Q: The target is the BRCT domain of DNA ligase from Treponema denticola.

Target sequence: EEGAVLKGLSFCFTGELNTMKRAQAEALVKEKGGTVKSSVVKGLSYLVTNTPDSGSSKNKKAQELGTAIITEEAFLNLIGKV

Starting antibody Fv, numbered sequentially along each chain: VH: QVQLVQSGAEVKKPGSSVKVSCKASGGSIRKYLISWVRQAPGQGLEWMGWIYLILGITNYAQKFQGRVIITADESSNTAYMELNSLKSEDTAVYYCAKTSLERKRGRGVLTIGAMDIWGQGTMVTVSS VL: DIVLTQTPLSLPVSLGDQASISCRSSQSLLNSQGDNRLHWYLQKPGQSPKLLIYKASNRASGVPDRFSGSGSGTDFTLKISRVEAEDLGVYFCSQNLKVDDITFGAGTKLELK

Predicted structure:
């Protein structure tokens, strides 16, 4: 049950994280039942970034598709860690 | 308030391993990020890695990847650093240190801060 | 690895002197939040290091006003306005910009002439 807290949710990461490496964050997503995408695609649940107002291509794509953009701390709250 | 007390000095032979303990008081080690830093005699400081127990995550300096294992035991409130395949150049004082966590208000940002509380150090001597 | 270069490596002083120690980074230490991830530690003889300054310019709890830190990006300075005997020891700068790449400068030994 705890291991499925992210079931049905998909995540893409961009930029550096403050508390862990991106690979570690991606592993946490999978451990909790979520999926990881390498790019922002239609249907992606969240783009995780600590620079949500940057002009990166992933940020722009998320704005185009209406993808929710959340910070690292918000991501950690979703997995119940912070 | 928070204090870190390390295990005693050790003398080891080349090729063996050492495991140094770091017991916390004044707070739960589950909530801390604990770094390990060493200092060879007369030399500077070298970061080895850290454990962030609440996230279940460790990170190691590239130099020590494959030789160092950092763990923690929440029930004994103790972190451990194990260094394998010891060589004479591993002779050093080994420190544990609590790393502060910083939170920016209104931004939802949590970052890893500086090492604000240090243990007393553990001398490890590697000699034949 | 991010390399930190401290100058001077040895700084002889008389008590009451002003002292200035430089730390230069091989890369900018400014993170996406606008913080310089550069810290200063003092290791007095026979003791563990102690935090003096965090994020370039913030004094840690209990650190006297005579210590100040400045700088941004790649160039950082620690100043002591009036050196006291208790300030003698080795000063290290350290950076933690990336979670897996924490490094220290080689240290500056502050010692009596």
């Amino acid at each position: 049950e705890e291991g499925a807290v992210l079931k049905g949710l998909s995540f893409c990461f961009t930029g550096e994280l403050n508390t862990m490496k991106r690979a570690q964050a991606e592993a946490l997503v999978k451990e909790k039942g979520g999926t990881v995408k390498s790019s922002v695609v239609k249907g992606l649940s969240y783009l995780v970034t600590n620079t949500p107002d940057s002009g990166s291509s992933k940020n722009k794509k998320a704005q185009e598709l209406g993808t929710a953009i959340i910070t690292e701390e918000a991501f950690l709250n979703l997995i119940g860690k912070v | 308030q928070v204090q870190l007390v390390q295990s005693g000095a050790e003398v080891k032979k080349p090729g063996s391993s050492v495991k140094v303990s770091c017991k916390a008081s004044g707070g739960s080690i589950r909530k801390y990020l604990i770094s390990w830093v060493r200092q060879a005699p007369g030399q500077g400081l070298e970061w080895m890695g850290w454990i962030y127990l609440i996230l279940g995550i460790t990170n190691y300096a590239q130099k020590f990847q494959g030789r160092v294992i950092i763990t923690a035991d929440e029930s004994s409130n103790t972190a451990y650093m194990e260094l394998n395949s010891l060589k004479s150049e591993d002779t050093a004082v080994y420190y544990c240190a609590k790393t502060s966590l910083e939170r920016k208000r209104g931004r939802g940002v949590l970052t890893i801060g500086a090492m604000d509380i240090w243990g007393q150090g553990t001398m490890v001597t590697v000699s034949s | 690895d991010i390399v930190l270069t401290q100058t001077p490596l040895s700084l002889p002083v008389s008590l009451g002197d002003q002292a200035s120690i430089s730390c230069r980074s091989s890369q900018s230490l400014l993170n996406s939040q606008g913080d310089n991830r550069l810290h200063w530690y003092l290791q007095k003889p026979g003791q563990s290091p102690k935090l003096l300054i965090y994020k370039a310019s913030n004094r840690a709890s209990g650190v006297p006003d005579r210590f100040s830190g400045s700088g941004s990006g790649t160039d950082f300075t620690l100043k002591i306005s009036r050196v006291e005997a208790e300030d003698l020891g080795v000063y290290f700068c350290s950076q933690n910009l990336k979670v897996d790449d924490i490094t220290f400068g080689a240290g500056t030994k502050l010692e009596l002439k």

A: All structures and effects here are computed rather than measured, with outcomes drawn from comparing predicted interfaces.

Q: Round one is L:Val99Ile, in the antibody's CDR-L3. The valine rests against the target's Thr19 and Met20. What happens?

A: Predicted binding is about the same. Isoleucine keeps both contacts and reaches Lys21, so an extra carbon seems to fit without adding much.

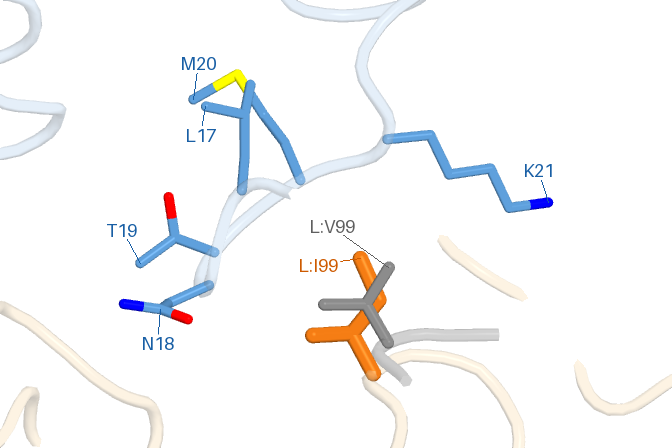
L:Val99Ile beside target Thr19, Met20 and Lys21, with the old side chain gray, the new one orange and target residues blue. Throughout, dashed lines are the polar contacts of just the one model drawn; a bond that most other predictions lack is treated as absent in the text.

Q: What about H:Val109Leu in CDR-H3, where valine grazes the target's Asn18 and Glu73?

A: No real change is predicted. Leucine settles against Asn50, apparently exchanging one modest contact for another.

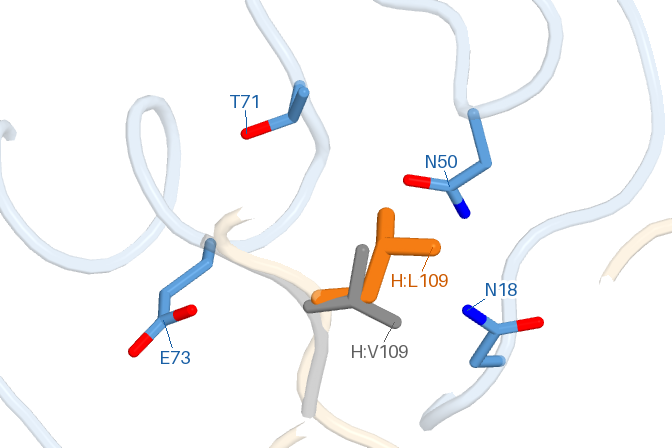
H:Val109Leu with target Asn18, Asn50 and Glu73.

Q: Next, H:Thr111Asp comes with L:Gln33Asn in CDR-L1. The threonine lies against the target's Asn18, and the glutamine brushes Asn50.

A: The pair is predicted to bind about as well as the parent sequence. Aspartate stays against Asn18, which the new asparagine just reaches. Both remain polar, which may suit this loop, although H:Ile57 loses its contact with Gln24 and H:Gly108 its hydrogen bond to Thr71.

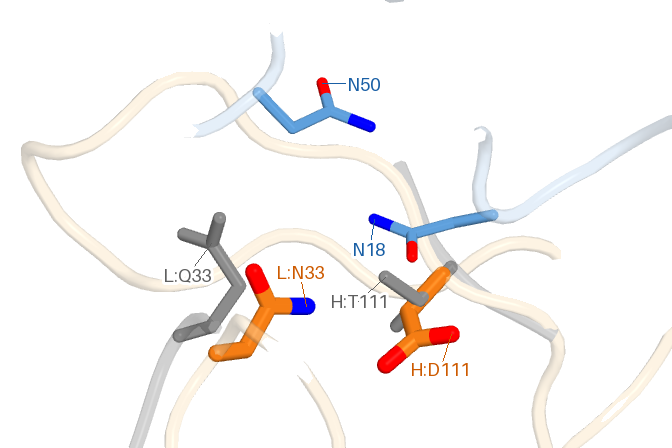
H:Thr111Asp and L:Gln33Asn with target Asn18 and Asn50.

Q: And H:Arg103Asp with L:Gln33Trp? The CDR-H3 arginine forms a salt bridge with the target's Glu73, while the glutamine only skims Asn50.

A: This variant is predicted to bind worse, with no reliable placement on the target. Aspartate could repel Glu73, but the bulky tryptophan may also be responsible.

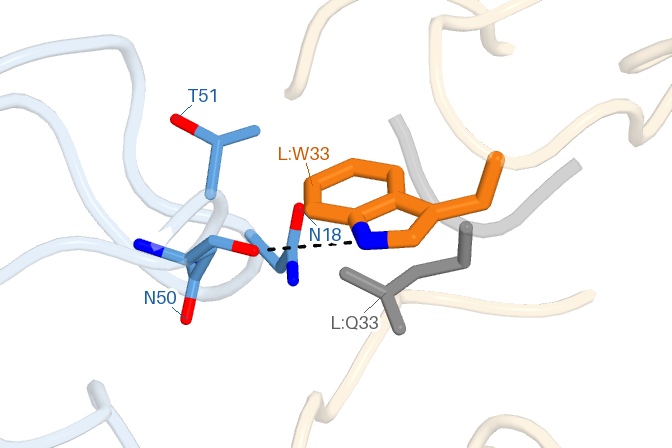
L:Gln33Trp near target Asn18, Asn50 and Thr51.

Q: How does L:Asp100Asn fare? This CDR-L3 aspartate sits against the target's Lys21.

A: It is predicted to bind worse, and the complex becomes uncertain. Asparagine is nearly the same size but neutral, suggesting that negative charge matters beside the lysine.

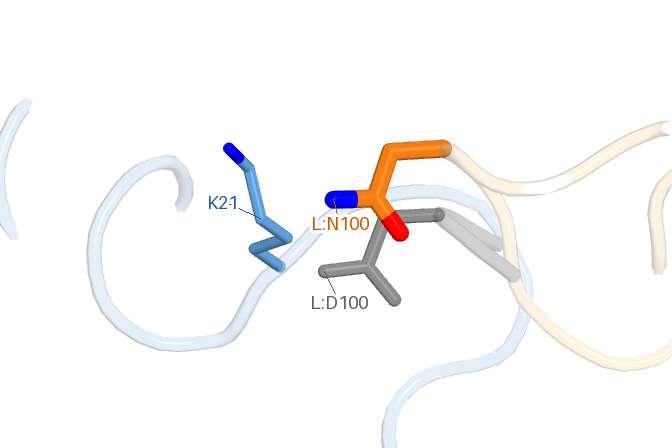
L:Asp100Asn with target Lys21.

Q: In CDR-H2, H:Leu55Ala shortens a side chain resting on the target's Lys81. Does that matter?

A: Predicted binding holds steady. Alanine lightly touches Met20, Leu28, Leu76 and Ile79, while H:Tyr52 gains contact with Leu76 and H:Val109 with Asn50. That rearrangement may offset the lost bulk.

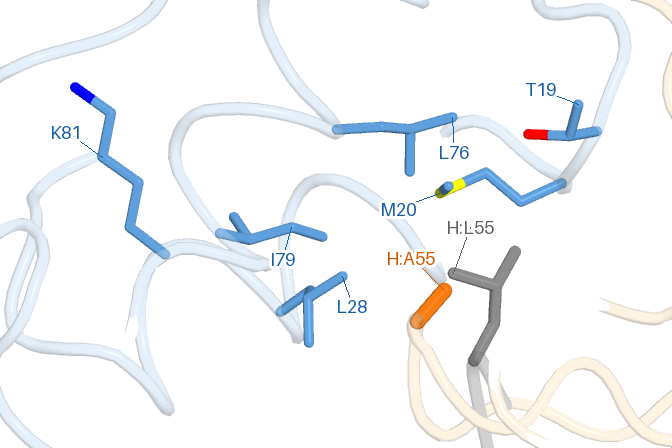
H:Leu55Ala among target Met20, Leu28, Leu76, Ile79 and Lys81.

Q: What does H:Thr111Ile do to the threonine's contact with the target's Asn18?

A: The design is predicted to bind worse and has no dependable pose. Since aspartate was tolerated here as part of a pair, the position probably prefers a small polar group to a larger hydrocarbon.

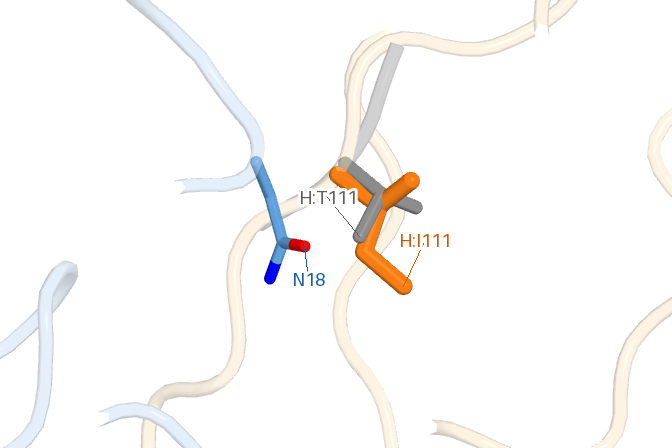
H:Thr111Ile with target Asn18.

Q: Now L:Leu97Arg, in CDR-L3, where leucine has no consistent contact with the target.

A: This one is predicted to bind better and becomes the parent sequence. Arginine forms a salt bridge with the target's Glu16, probably because its long, positive side chain reaches a carboxylate that leucine cannot pair with.

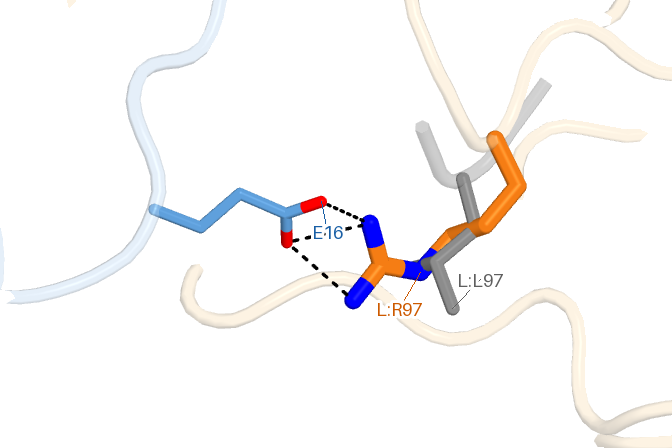
L:Leu97Arg with target Glu16.

Q: What about H:Thr58Leu with L:Arg97Gly? The CDR-H2 threonine's backbone hydrogen-bonds to the target's Gln24, and the arginine pairs with Glu16.

A: Together they are predicted to bind far worse, leaving no trustworthy pose. Glycine cannot make the salt bridge and may loosen the loop, though the leucine's share cannot be separated.

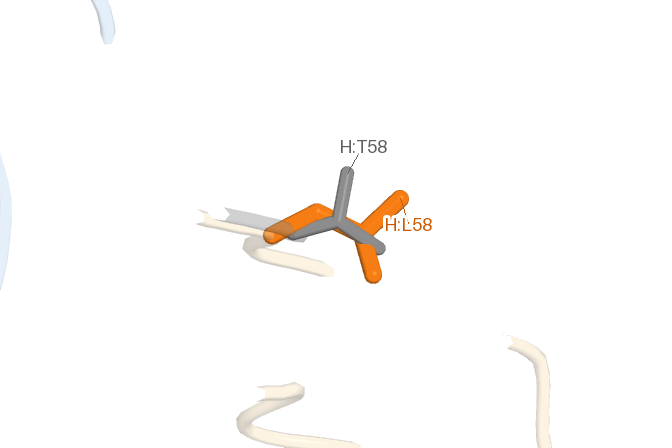
H:Thr58Leu, with no target residue close enough to draw.

Q: Then H:Val109Ile. In the current parent sequence, the valine's backbone hydrogen-bonds to the target's Glu73.

A: The prediction hardly moves. Isoleucine makes only glancing contact with Asn18, Asn50 and Glu73. With leucine also tolerated, this position seems indifferent among branched aliphatic residues.

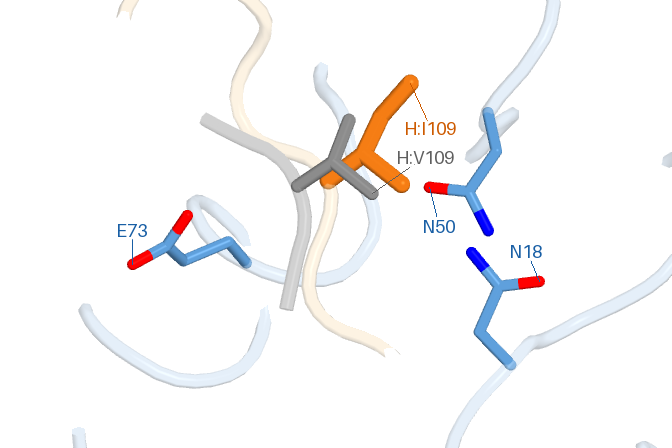
H:Val109Ile with target Asn18, Asn50 and Glu73.

Q: How about H:Ile57Leu plus L:Val99Arg? The CDR-H2 isoleucine lies against the target's Met20 and Gln24, the valine against Thr19 and Met20.

A: The combination is predicted to bind far worse and cannot be placed with confidence. Arginine may crowd a site that accepted isoleucine, and it brings positive charge near Lys21. The altered branching at H:57 could contribute too.

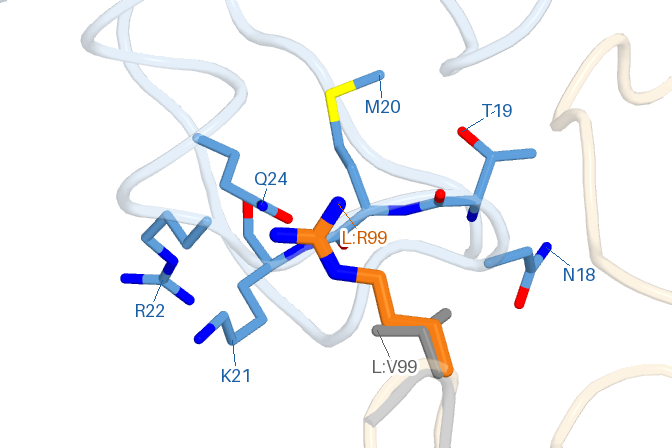
L:Val99Arg laid onto the earlier design's pose, near target Thr19, Met20, Lys21 and Arg22.

Q: H:Leu110Ile changes a CDR-H3 residue nestled against the target's Thr19, Glu73 and Val82. What follows?

A: It is expected to bind about equally well. Isoleucine retains all three contacts and adds Glu72, so either isomer appears to fill the space.

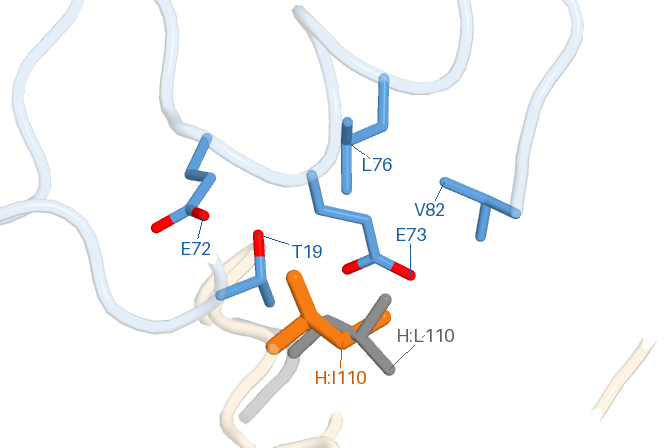
H:Leu110Ile with target Thr19, Glu72, Glu73 and Val82.

Q: And H:Ile54Trp, in CDR-H2, where isoleucine leans on the target's Lys81?

A: Predicted binding stays level. Tryptophan keeps that contact and hydrogen-bonds to Lys81 through the backbone, while H:Leu110 gains a backbone hydrogen bond to Asn18. These additions bring no clear benefit, perhaps because the target's tail is flexible.

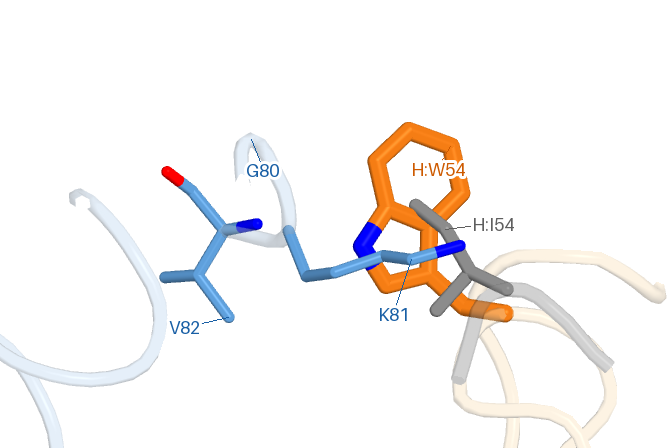
H:Ile54Trp with target Gly80, Lys81 and Val82.

Q: What of L:Asp100Ile? In this parent sequence, the aspartate forms a salt bridge with the target's Lys21.

A: It is predicted to bind far worse, with no convincing pose. Like asparagine, isoleucine lacks the charge, and it cannot hydrogen-bond through its side chain either. Both results point to the acid's importance.

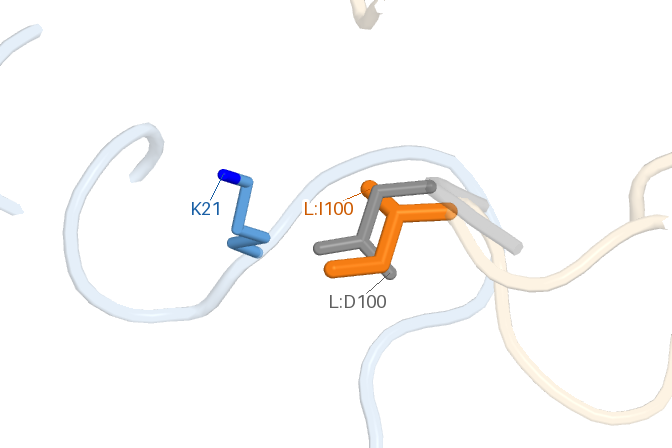
L:Asp100Ile with target Lys21.

Q: Next is H:Tyr52Leu with L:Arg97Leu. The CDR-H2 tyrosine just brushes the target's Val82, and the arginine bridges to Glu16.

A: The pair is predicted to bind worse. Neither leucine holds a target contact, though H:Leu110 gains a backbone hydrogen bond to Asn18. Undoing the earlier arginine substitution probably explains the decline, but losing the tyrosine may add to it.

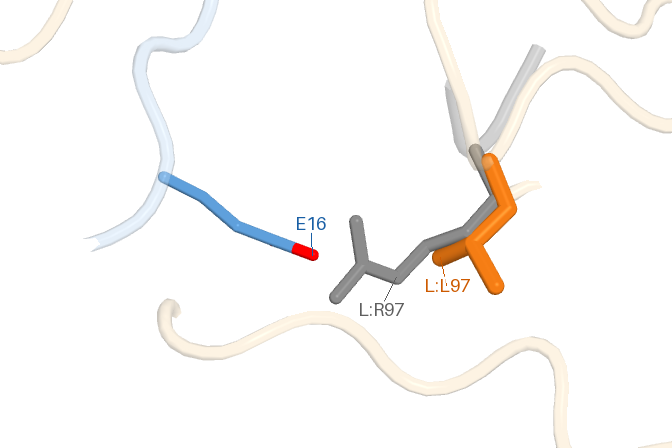
L:Arg97Leu with target Glu16.

Q: What happens with H:Trp50Thr and H:Ile54Arg, both in CDR-H2? Tryptophan grazes the target's Thr19, and isoleucine rests on Lys81.

A: They are predicted to bind better, and both enter the parent sequence. Neither new residue steadily touches the target. L:Asp100 gains close contact with Lys21, while H:Thr58 loses its hydrogen bond to Gln24 and H:Leu110 its contact with Val82. The contacts do not explain the gain, and neither substitution can be credited alone.

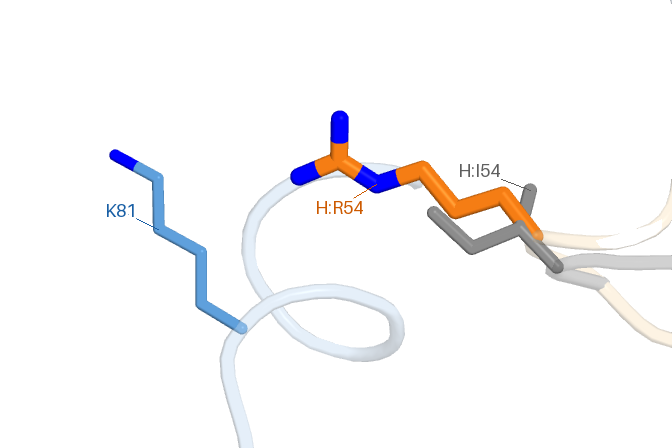
H:Ile54Arg with target Lys81.

Q: And H:Lys104Gly, in CDR-H3, where lysine makes no lasting target contact?

A: This too is predicted to bind better and is kept. Glycine makes no steady contact either, but H:Leu101 now meets Thr19, H:Val109 meets Asn50, and H:Gly108 forms a backbone-to-backbone hydrogen bond with Glu73. H:Leu110 leaves Thr19, and L:Asp100 loses its packing against Lys21 while keeping the salt bridge. Glycine's flexibility may let the loop settle differently.

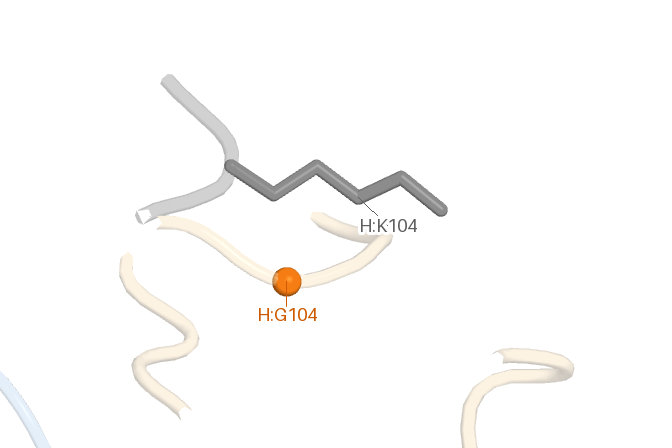
H:Lys104Gly, with no target residue near enough to show.

Q: Which design comes out best overall?

A: The one carrying L:Leu97Arg, H:Trp50Thr, H:Ile54Arg and H:Lys104Gly. It is predicted to bind far better than the start, with a moderately confident interface.

Final sequence: VH: QVQLVQSGAEVKKPGSSVKVSCKASGGSIRKYLISWVRQAPGQGLEWMGTIYLRLGITNYAQKFQGRVIITADESSNTAYMELNSLKSEDTAVYYCAKTSLERGRGRGVLTIGAMDIWGQGTMVTVSS VL: DIVLTQTPLSLPVSLGDQASISCRSSQSLLNSQGDNRLHWYLQKPGQSPKLLIYKASNRASGVPDRFSGSGSGTDFTLKISRVEAEDLGVYFCSQNRKVDDITFGAGTKLELK

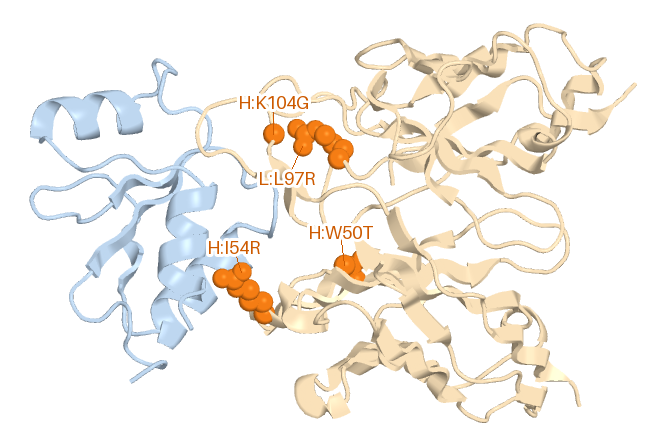
The whole final complex, with the target pale blue, the binder pale orange and side chains that differ from the start as orange spheres.

Q: What does this target want from a binder?

A: The predictions favor three salt bridges: L:Arg97 to the target's Glu16, L:Asp100 to Lys21, and H:Arg103 to Glu73. The first two are supported by single substitutions, while the third was changed only in a pair.

Between these charges, they favor medium aliphatic side chains, with L:Val99, H:Leu101 and H:Ile112 around the target's Thr19, and H:Ile57 against Met20, Gln24 and Leu28. Polar partners complete the interface: H:Thr111 and L:Gln33 at Asn18, L:Ser32 at Glu16, and H:Asn59 at Gln24. The CDR-H3 backbone hydrogen-bonds to Asn18, Thr71 and Glu73, apparently helped by glycine at H:104.

Conservative swaps at L:99, H:109 and H:110 make little predicted difference. The predictions argue against neutralizing L:Asp100, giving up L:Arg97 or placing a larger hydrophobic residue at H:111. Less certainly, they also disfavor arginine at L:99 and an acid at H:103.